Engineer: The target is membrane-bound lytic murein transglycosylase B from Ruminobacter, possibly just one domain: MNRLSALILGTLIGTMGFGLQAEAAQNTHAHHHVQNHGNRAQNIKSKIPPKDDALLKKLAADAGGITHEELRSAYLQAEKKQSIIDAMNRPGEAKPWYKYRQIFIVPKRINEGRKFLKDNRAIFDRAASTYQVNPEIVAAIIGVETYYGANMGNYRVLDALYTLGFHYPKRAEYFSKEFANYVKLAKQQGWKHNEIKGSYAGAMGMGQFMPWSYMRWAVDFNNDGHKDLFHNKADAIGSVANYFHEHGWIYGAPVTAKVKVERPEKIESLLAGDTKPNTTVGELRKLGVTVPAVYENKVRCRLFKFQTEKGWDYYIGFHNFYVITRYNKSPLYAMAVYDLSQEIIKKPAAENSHHKKPAHGKPVSHSHKK

The starting design is a 66-residue minibinder: MSLYELASDAESVEELIEAVKEFIELNGGTITEEILEEFVDIYEIQQGPKALSILNGSDDDDEEEE

Predicted complex (target, then binder):
Amino acid sequence: MNRLSALILGTLIGTMGFGLQAEAAQNTHAHHHVQNHGNRAQNIKSKIPPKDDALLKKLAADAGGITHEELRSAYLQAEKKQSIIDAMNRPGEAKPWYKYRQIFIVPKRINEGRKFLKDNRAIFDRAASTYQVNPEIVAAIIGVETYYGANMGNYRVLDALYTLGFHYPKRAEYFSKEFANYVKLAKQQGWKHNEIKGSYAGAMGMGQFMPWSYMRWAVDFNNDGHKDLFHNKADAIGSVANYFHEHGWIYGAPVTAKVKVERPEKIESLLAGDTKPNTTVGELRKLGVTVPAVYENKVRCRLFKFQTEKGWDYYIGFHNFYVITRYNKSPLYAMAVYDLSQEIIKKPAAENSHHKKPAHGKPVSHSHKK
Amino acid sequence: MSLYELASDAESVEELIEAVKEFIELNGGTITEEILEEFVDIYEIQQGPKALSILNGSDDDDEEEE
Repeated sequence: MNRLSALILGTLIGTMGFGLQAEAAQNTHAHHHVQNHGNRAQNIKSKIPPKDDALLKKLAADAGGITHEELRSAYLQAEKKQSIIDAMNRPGEAKPWYKYRQIFIVPKRINEGRKFLKDNRAIFDRAASTYQVNPEIVAAIIGVETYYGANMGNYRVLDALYTLGFHYPKRAEYFSKEFANYVKLAKQQGWKHNEIKGSYAGAMGMGQFMPWSYMRWAVDFNNDGHKDLFHNKADAIGSVANYFHEHGWIYGAPVTAKVKVERPEKIESLLAGDTKPNTTVGELRKLGVTVPAVYENKVRCRLFKFQTEKGWDYYIGFHNFYVITRYNKSPLYAMAVYDLSQEIIKKPAAENSHHKKPAHGKPVSHSHKK
Repeated sequence: MSLYELASDAESVEELIEAVKEFIELNGGTITEEILEEFVDIYEIQQGPKALSILNGSDDDDEEEE
């Protein structure tokens, strides 16, 4: 049983059958006096394994702007958290698209996305003019990543990057570098190393930036002298927009289109590999793929299949779909971001009066599923 | 509300617990271990979409140019 599942079950048992003792035990997982400086009593040299200390020296040299001793100090302040390793190993298996989509495309997330765009319209308009990125995509990223800032994670970023950098071999090279980047970033921002919270992977703020991405792509969009992706909506929106701009987003270009595959055996080899466009619309048409006529044969794309309850839906991803996958490699994630973006800007049929002409007398309800 | 709607609306562990309680009430006072694990799966997926990308080896500043 997952540790969170066990906690929930224990709470249900406690509220339904037992007294406050289960509640008190959960309530006291913190130290007995809330003392955060106990680690300072330890001899730094005697508490860092030689292998790790050699790596910290190399990381300080590579990062620049931080010292070996600064990395040692951060290392000794950090705590290994087995719960971070457990969360990183979960989920091991991909969900089918029809289940994955239901996680993100829900009425509350859609409605809060519409409100997020409306309440921050001036910021979104300026970000769109500055970075040439569609506002609904930026909003959808923030909606998928943090529920528009409501859920930015409760793990100490220091502990997450320490745990994964020094106690999680699968990606230790990546995470040990991000540990050093975090210490450098914290120095630049004036943060205490243990005060910043984020995901179990050390992702930070409304857009879930890793430390490297924070230093490289985050912007001070309201010119207050700070890059605050936690509490400053201008900085968060501007930084996500800048990320998409720097990764080649093309304003107004198509993202994805639904297609029909008549001969699945003919396209199977096109489905393997990464998410980068690997063919053209014309080549797919030669293989029996029905692509909407609006897309010219020369248009570069990639074919994807998405599991439904009864079979498969097929989509082509254009360049902009690939740009979304730079934020997260998963095609399921990219489709969820796109679908949320379209729901956010979708207007009720009564309010969409300009070119509203329902095909065969019904509302235009399929635009987000192309 | 569906299981996915209940779990996906939870923004904290406390809200997740309340969502599980609501599911139990709507479904005759019972829950299976499999359904409880699905609640947790959905909640944890929302906590770390970026983390899944990193685990799969994606590095957003290391993409090749063509």

Where does it sit?

Analyst: Binder helix 2 lies against the target's hydrophobic N-terminal helix, around Leu4, Ile8 and Leu12, while helix 1 meets target Ile103 and Lys108. Helix 3 runs past target Arg90 and Lys95 toward Phe104, Tyr200 and Asn328. All structures and binding changes here are a model's predictions, not observations.

Engineer: What does E44Q+D59Q do?

Analyst: It comes out behind the starting design in the prediction. Binder Glu44 originally forms a salt bridge with target Arg90, while binder Asp59 only grazes target Tyr174. The mutant has no reliable pose, so its contacts are unknown. Both mutations are dropped.

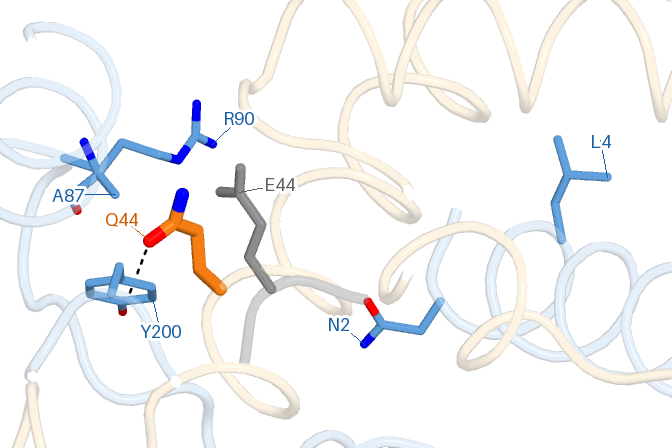
E44Q near target Arg90 and Tyr200, with the old side chain gray, the new one orange and target residues blue. Throughout, dashed lines are the polar contacts of just the one model drawn; some don't hold up in repeat predictions, and the text doesn't count them.

Engineer: And D9N+E66Q?

Analyst: The modelled interaction gets much stronger, making this the current lead. In helix 1, Asn9 keeps the aspartate's packing against target Lys108 and adds a backbone hydrogen bond to it. In the binder's tail, Gln66 settles on target Trp212, where glutamate had no steady partner. Either mutation could account for the gain.

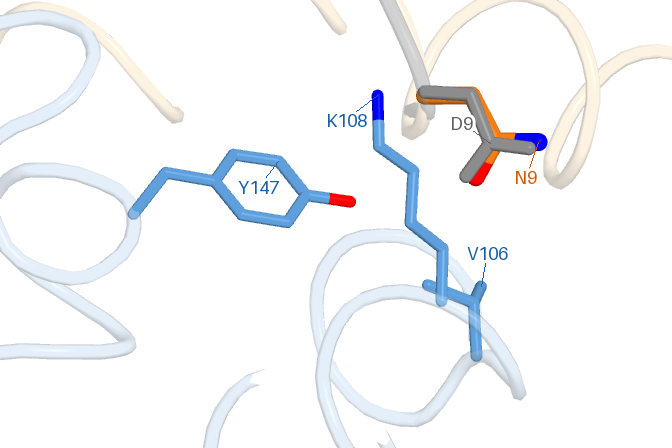
D9N beside target Val106, Lys108 and Tyr147.

Engineer: What about E11Q, in the loop after helix 1?

Analyst: It is predicted to be beneficial and joins the lead. Binder Glu11 pairs with target Lys108 but also lies near target Glu112. Glutamine keeps the packing on target Tyr147 and the backbone hydrogen bond to Asn151. Relief from like-charge repulsion plausibly outweighs the lost salt bridge.

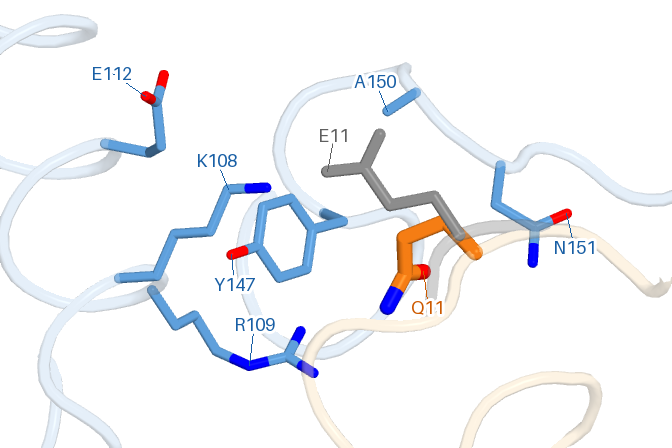
E11Q among target Lys108, Glu112, Tyr147 and Asn151.

Engineer: How does I31V fare?

Analyst: It is predicted to be neutral, so the lead stays. In the loop before helix 3, isoleucine rests on target Leu20, whereas the smaller valine just brushes target Gln21 and Ala22. That packing seems dispensable.

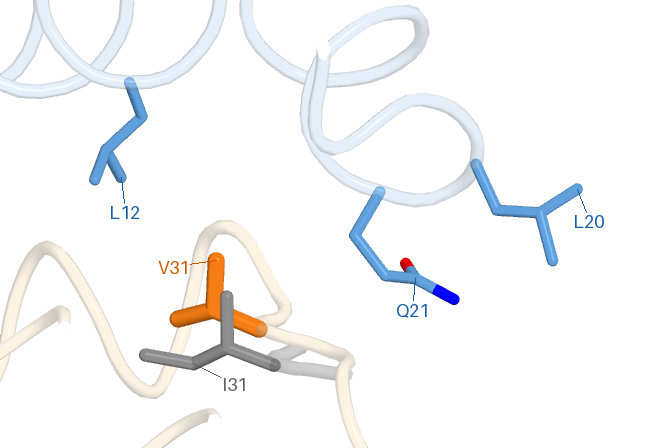
I31V near target Leu12, Leu20 and Gln21.

Engineer: What happens with Q11A+E63A?

Analyst: The pair comes out far behind in the prediction and is discarded. Binder Ala11 touches target Ala150 but gives up Tyr147 and Asn151. In helix 4, Ala63 loses the glutamate's salt bridge to target Arg171 and its packing on Tyr174. Either truncation could be costly.

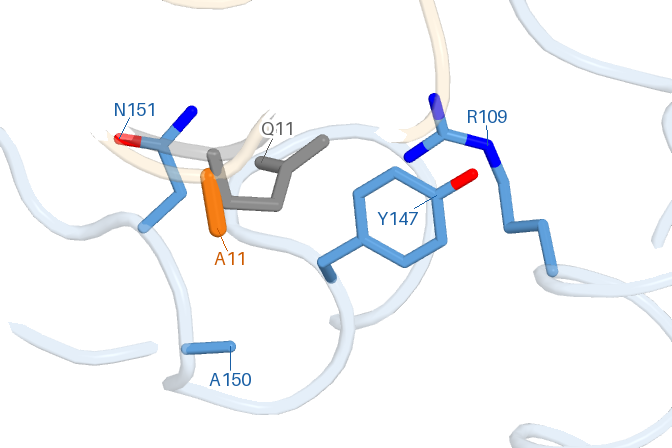
Q11A beside target Tyr147, Ala150 and Asn151.

Engineer: And E65F, in helix 4?

Analyst: The modelled interaction is essentially unchanged, and the lead keeps glutamate. Phenylalanine trades contact with target Trp212 and a salt bridge to Arg216 for packing on target Lys177, apparently an even exchange.

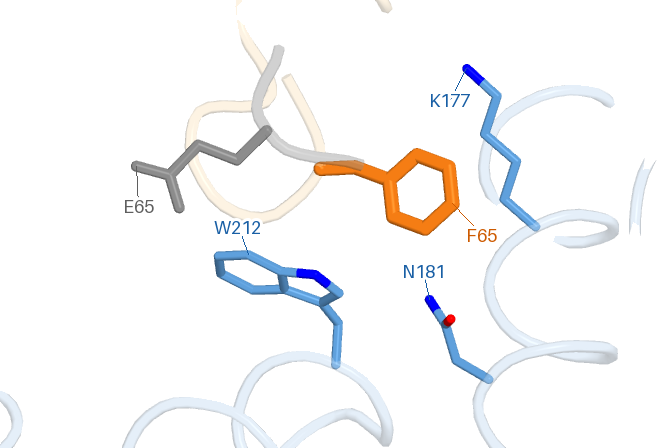
E65F near target Lys177, Asn181 and Trp212, with the old binder laid onto the new pose.

Engineer: What does I31V+P49M+L52Y give?

Analyst: It comes out ahead in the prediction, and all three mutations enter the lead. In helix 3, Met49 retains proline's contact with target Tyr333 and backbone hydrogen bond to Asn328, while reaching target Phe104 and Val144. A longer, flexible side chain may fill that hydrophobic pocket better. Binder Tyr52 extends leucine's contact with target Gly92 to Glu93, and binder Val31 moves from target Leu20 to Phe18. Since I31V alone is neutral, the gain probably involves 49, 52 or both.

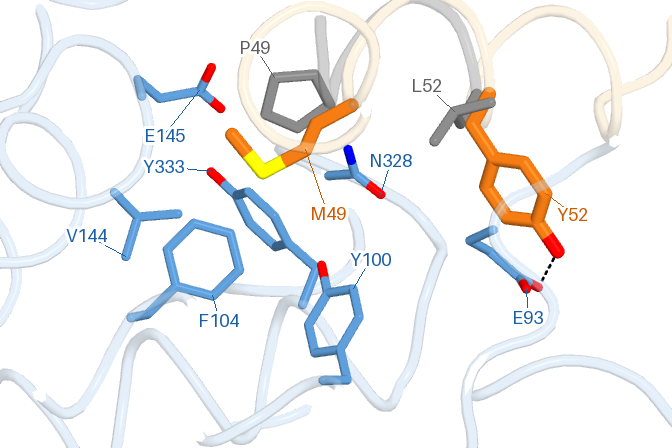
P49M and L52Y among target Glu93, Phe104, Val144 and Tyr333.

Engineer: How about Q11L+E44D?

Analyst: The prediction puts it level with the lead, so it is not adopted. Binder Leu11 lacks the backbone hydrogen bond but packs against target Tyr147, Ala150 and Asn151. Binder Asp44, though shorter than glutamate, still forms the salt bridge to target Arg90.

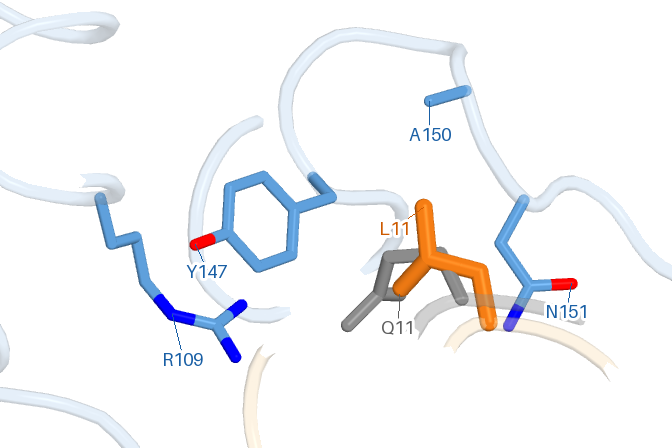
Q11L beside target Tyr147, Ala150 and Asn151.

Engineer: And Q11Y+N56D+D61W?

Analyst: This step is predicted to be strongly deleterious and is set aside. Binder Tyr11 touches the same residues as leucine, and binder Asp56 preserves the backbone hydrogen bond to target Lys329. Binder Trp61 swaps a salt bridge with Lys329 for packing on target Arg326, while binder Ser8 loses its hydrogen bond to target Ile103. Those lost polar contacts may matter, but no mutation is isolated.

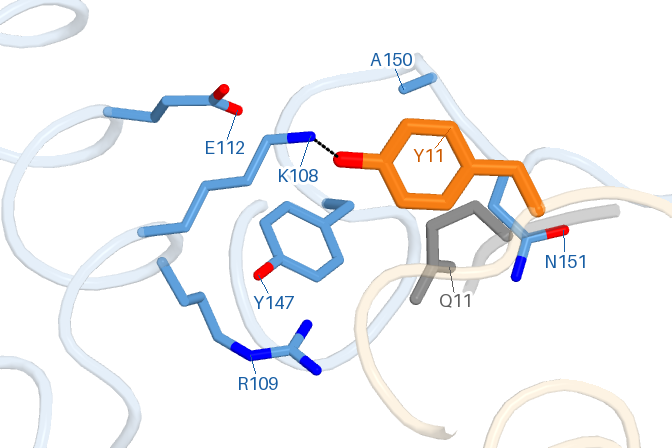
Q11Y among target Lys108, Tyr147, Ala150 and Asn151.

Engineer: What about G29L?

Analyst: The modelled interaction hardly changes, and glycine stays. This binder loop only skims target Phe18, and leucine finds no steady contact for its extra hydrophobic surface.

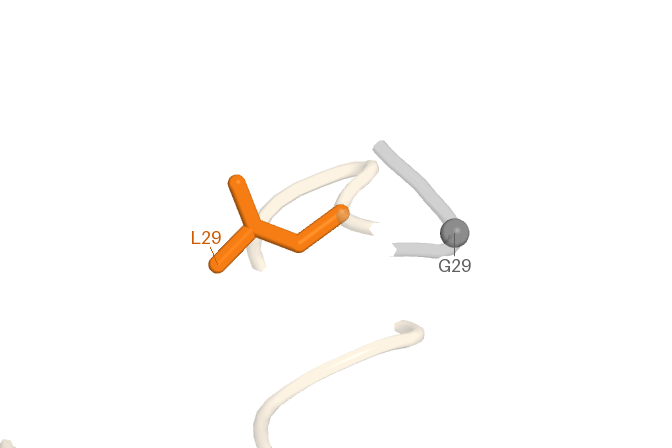
G29L, with no target residue close enough to be drawn.

Engineer: What does L55F do?

Analyst: It makes the modelled interaction much weaker, so leucine remains. In helix 3, Leu55 nestles against target Met88 and Lys170. Phenylalanine holds neither, the pose shifts, and binder Lys50 loses target Ala203 and Met210. The rigid ring probably cannot fit where the branched side chain does.

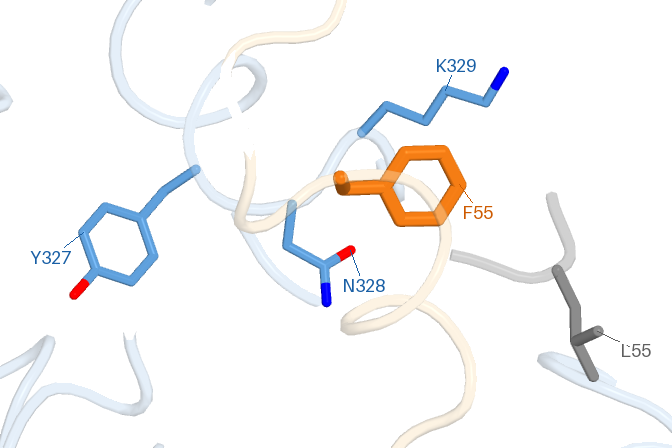
L55F near target Tyr327, Asn328 and Lys329, with the old binder laid onto the new pose.

Engineer: And E37D+N56E?

Analyst: Together they are predicted to be neutral, leaving the lead as it is. Binder Asp37 hydrogen-bonds to target Ser5, which glutamate only grazes, while binder Glu56 loses asparagine's backbone hydrogen bond to target Lys329. The effects may cancel.

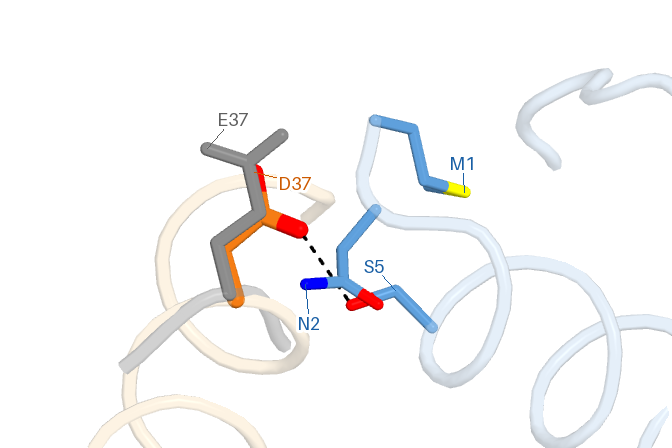
E37D beside target Met1, Asn2 and Ser5.

Engineer: How does Y43W+Y52S fare?

Analyst: It falls far behind in the prediction and is dropped. In the lead, binder Tyr43 lies on target Leu4, and binder Tyr52 covers target Gly92 and Glu93. One grows and the other shrinks, but without a trustworthy pose the cause stays open.

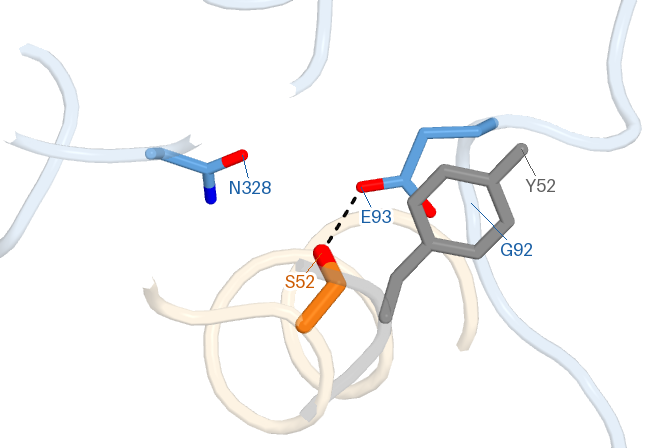
Y52S near target Gly92, Glu93 and Asn328.

Engineer: What about L36I+A51R+E65R?

Analyst: The modelled interaction gets far weaker, and none is kept. Binder Ala51 tucks against target Met88 and Tyr200, whereas arginine reaches Phe104 and forms a salt bridge with target Glu145. The pose shifts and binder Met49 loses target Phe104, Val144 and Asn328, suggesting that arginine competes for its pocket. Binder Ile36 adds target Ser5 and Leu9 to its Ile8 contact, and the formerly loose position 65 pairs with target Glu178. New salt bridges need not compensate for disturbed packing.

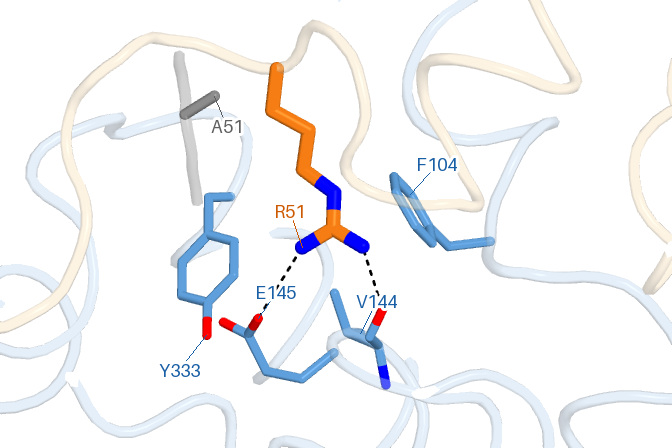
A51R among target Phe104, Val144 and Glu145, with the old binder laid onto the new pose.

Engineer: And I45D+S53T?

Analyst: A large deleterious effect is predicted, so the lead stands. Binder Ile45 packs on target Lys95 and Ile103. Aspartate forms salt bridges to target Arg90 and Lys95 but abandons Ile103, as does binder Tyr4. Binder Thr53 hydrogen-bonds to target Asn328 instead of the Lys329 backbone. Putting a charge beside a hydrophobic patch may be the cost, though threonine could contribute.

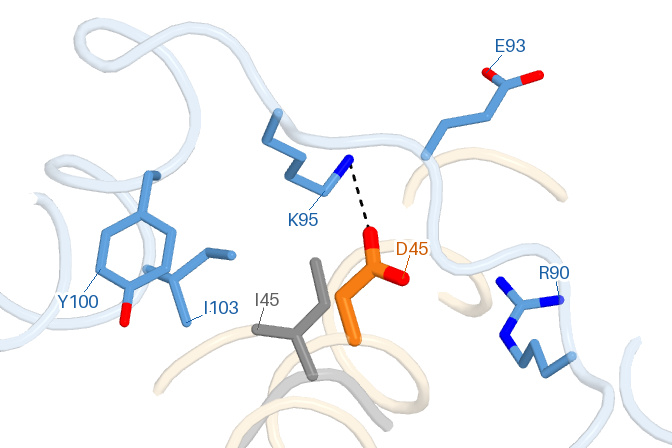
I45D among target Arg90, Lys95 and Ile103.

Engineer: What happens with D41R+Y52M?

Analyst: It comes out well behind in the prediction, by a large margin, and is not retained. Binder Asp41 lies at the edge of target Lys95, so arginine might be repelled, and methionine removes the binder ring over target Gly92 and Glu93. The mutant's pose is too uncertain to check either idea.

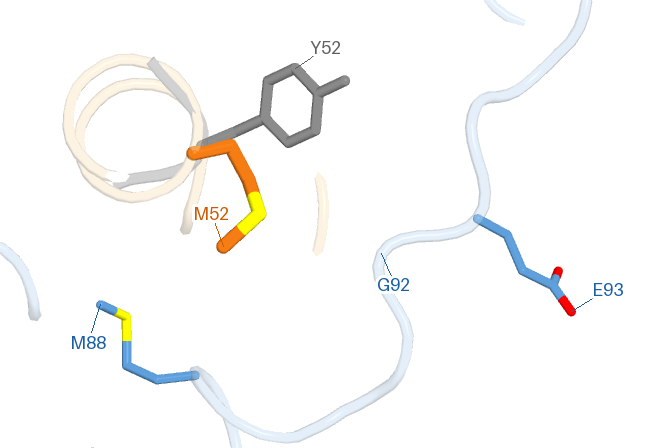
Y52M near target Met88, Gly92 and Glu93.

Engineer: How about E44Y+I54W?

Analyst: The modelled interaction gets weaker, and the lead is unchanged. Binder Tyr44 gains contacts with target Leu4, Ala87 and Tyr200 but forfeits the Arg90 salt bridge. Binder Trp54 keeps isoleucine's contacts with target Arg171, Tyr174 and Phe175 but loses Met210, while binder Leu55 slips off target Met88 and Lys170. The added bulk may disturb helix 3.

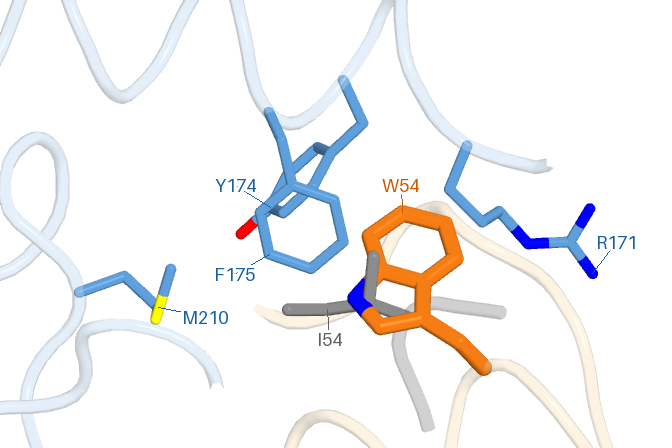
I54W among target Arg171, Tyr174, Phe175 and Met210.

Engineer: Which design is best overall?

Analyst: The one carrying D9N+E11Q+I31V+P49M+L52Y+E66Q, which comes out far ahead of the start in the prediction, with a confidently modelled interface: MSLYELASNAQSVEELIEAVKEFIELNGGTVTEEILEEFVDIYEIQQGMKAYSILNGSDDDDEEEQ

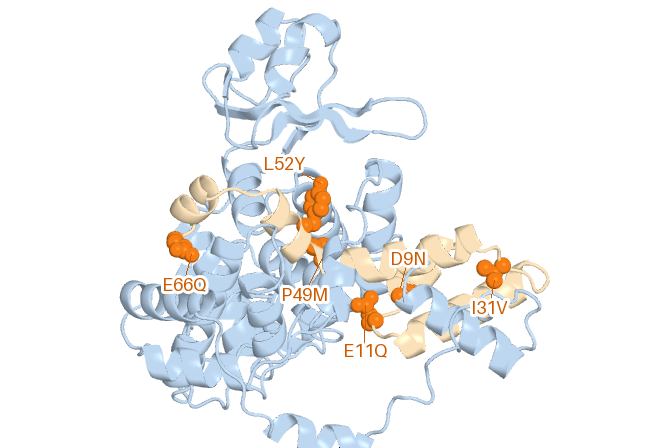
The final complex, with the target pale blue, the binder pale orange and side chains that differ from the start as orange spheres.

Engineer: So what does this target want from a binder?

Analyst: The predictions favor a closely fitted helix 3: methionine at 49 against target Phe104, Val144 and Tyr333, a small residue at 51, tyrosine at 52, and branched hydrophobic side chains at 45, 54 and 55. Among these, only Leu55 is tested alone. Binder helix 2 supplies hydrophobic cover for target Leu4, Ile8 and Leu12.

They also favor an uncharged, medium-sized residue at binder 11, near target Glu112, and amides at 9 and 66, judged as a pair. Acids at binder 44 and in helix 4 appear to suit target Arg90, Arg171 and Lys329, while binder 29, 31 and 65 tolerate the changes tried alone. The predictions argue against phenylalanine at 55 and, less certainly, against bulk at 51 or 54 and charge at 45.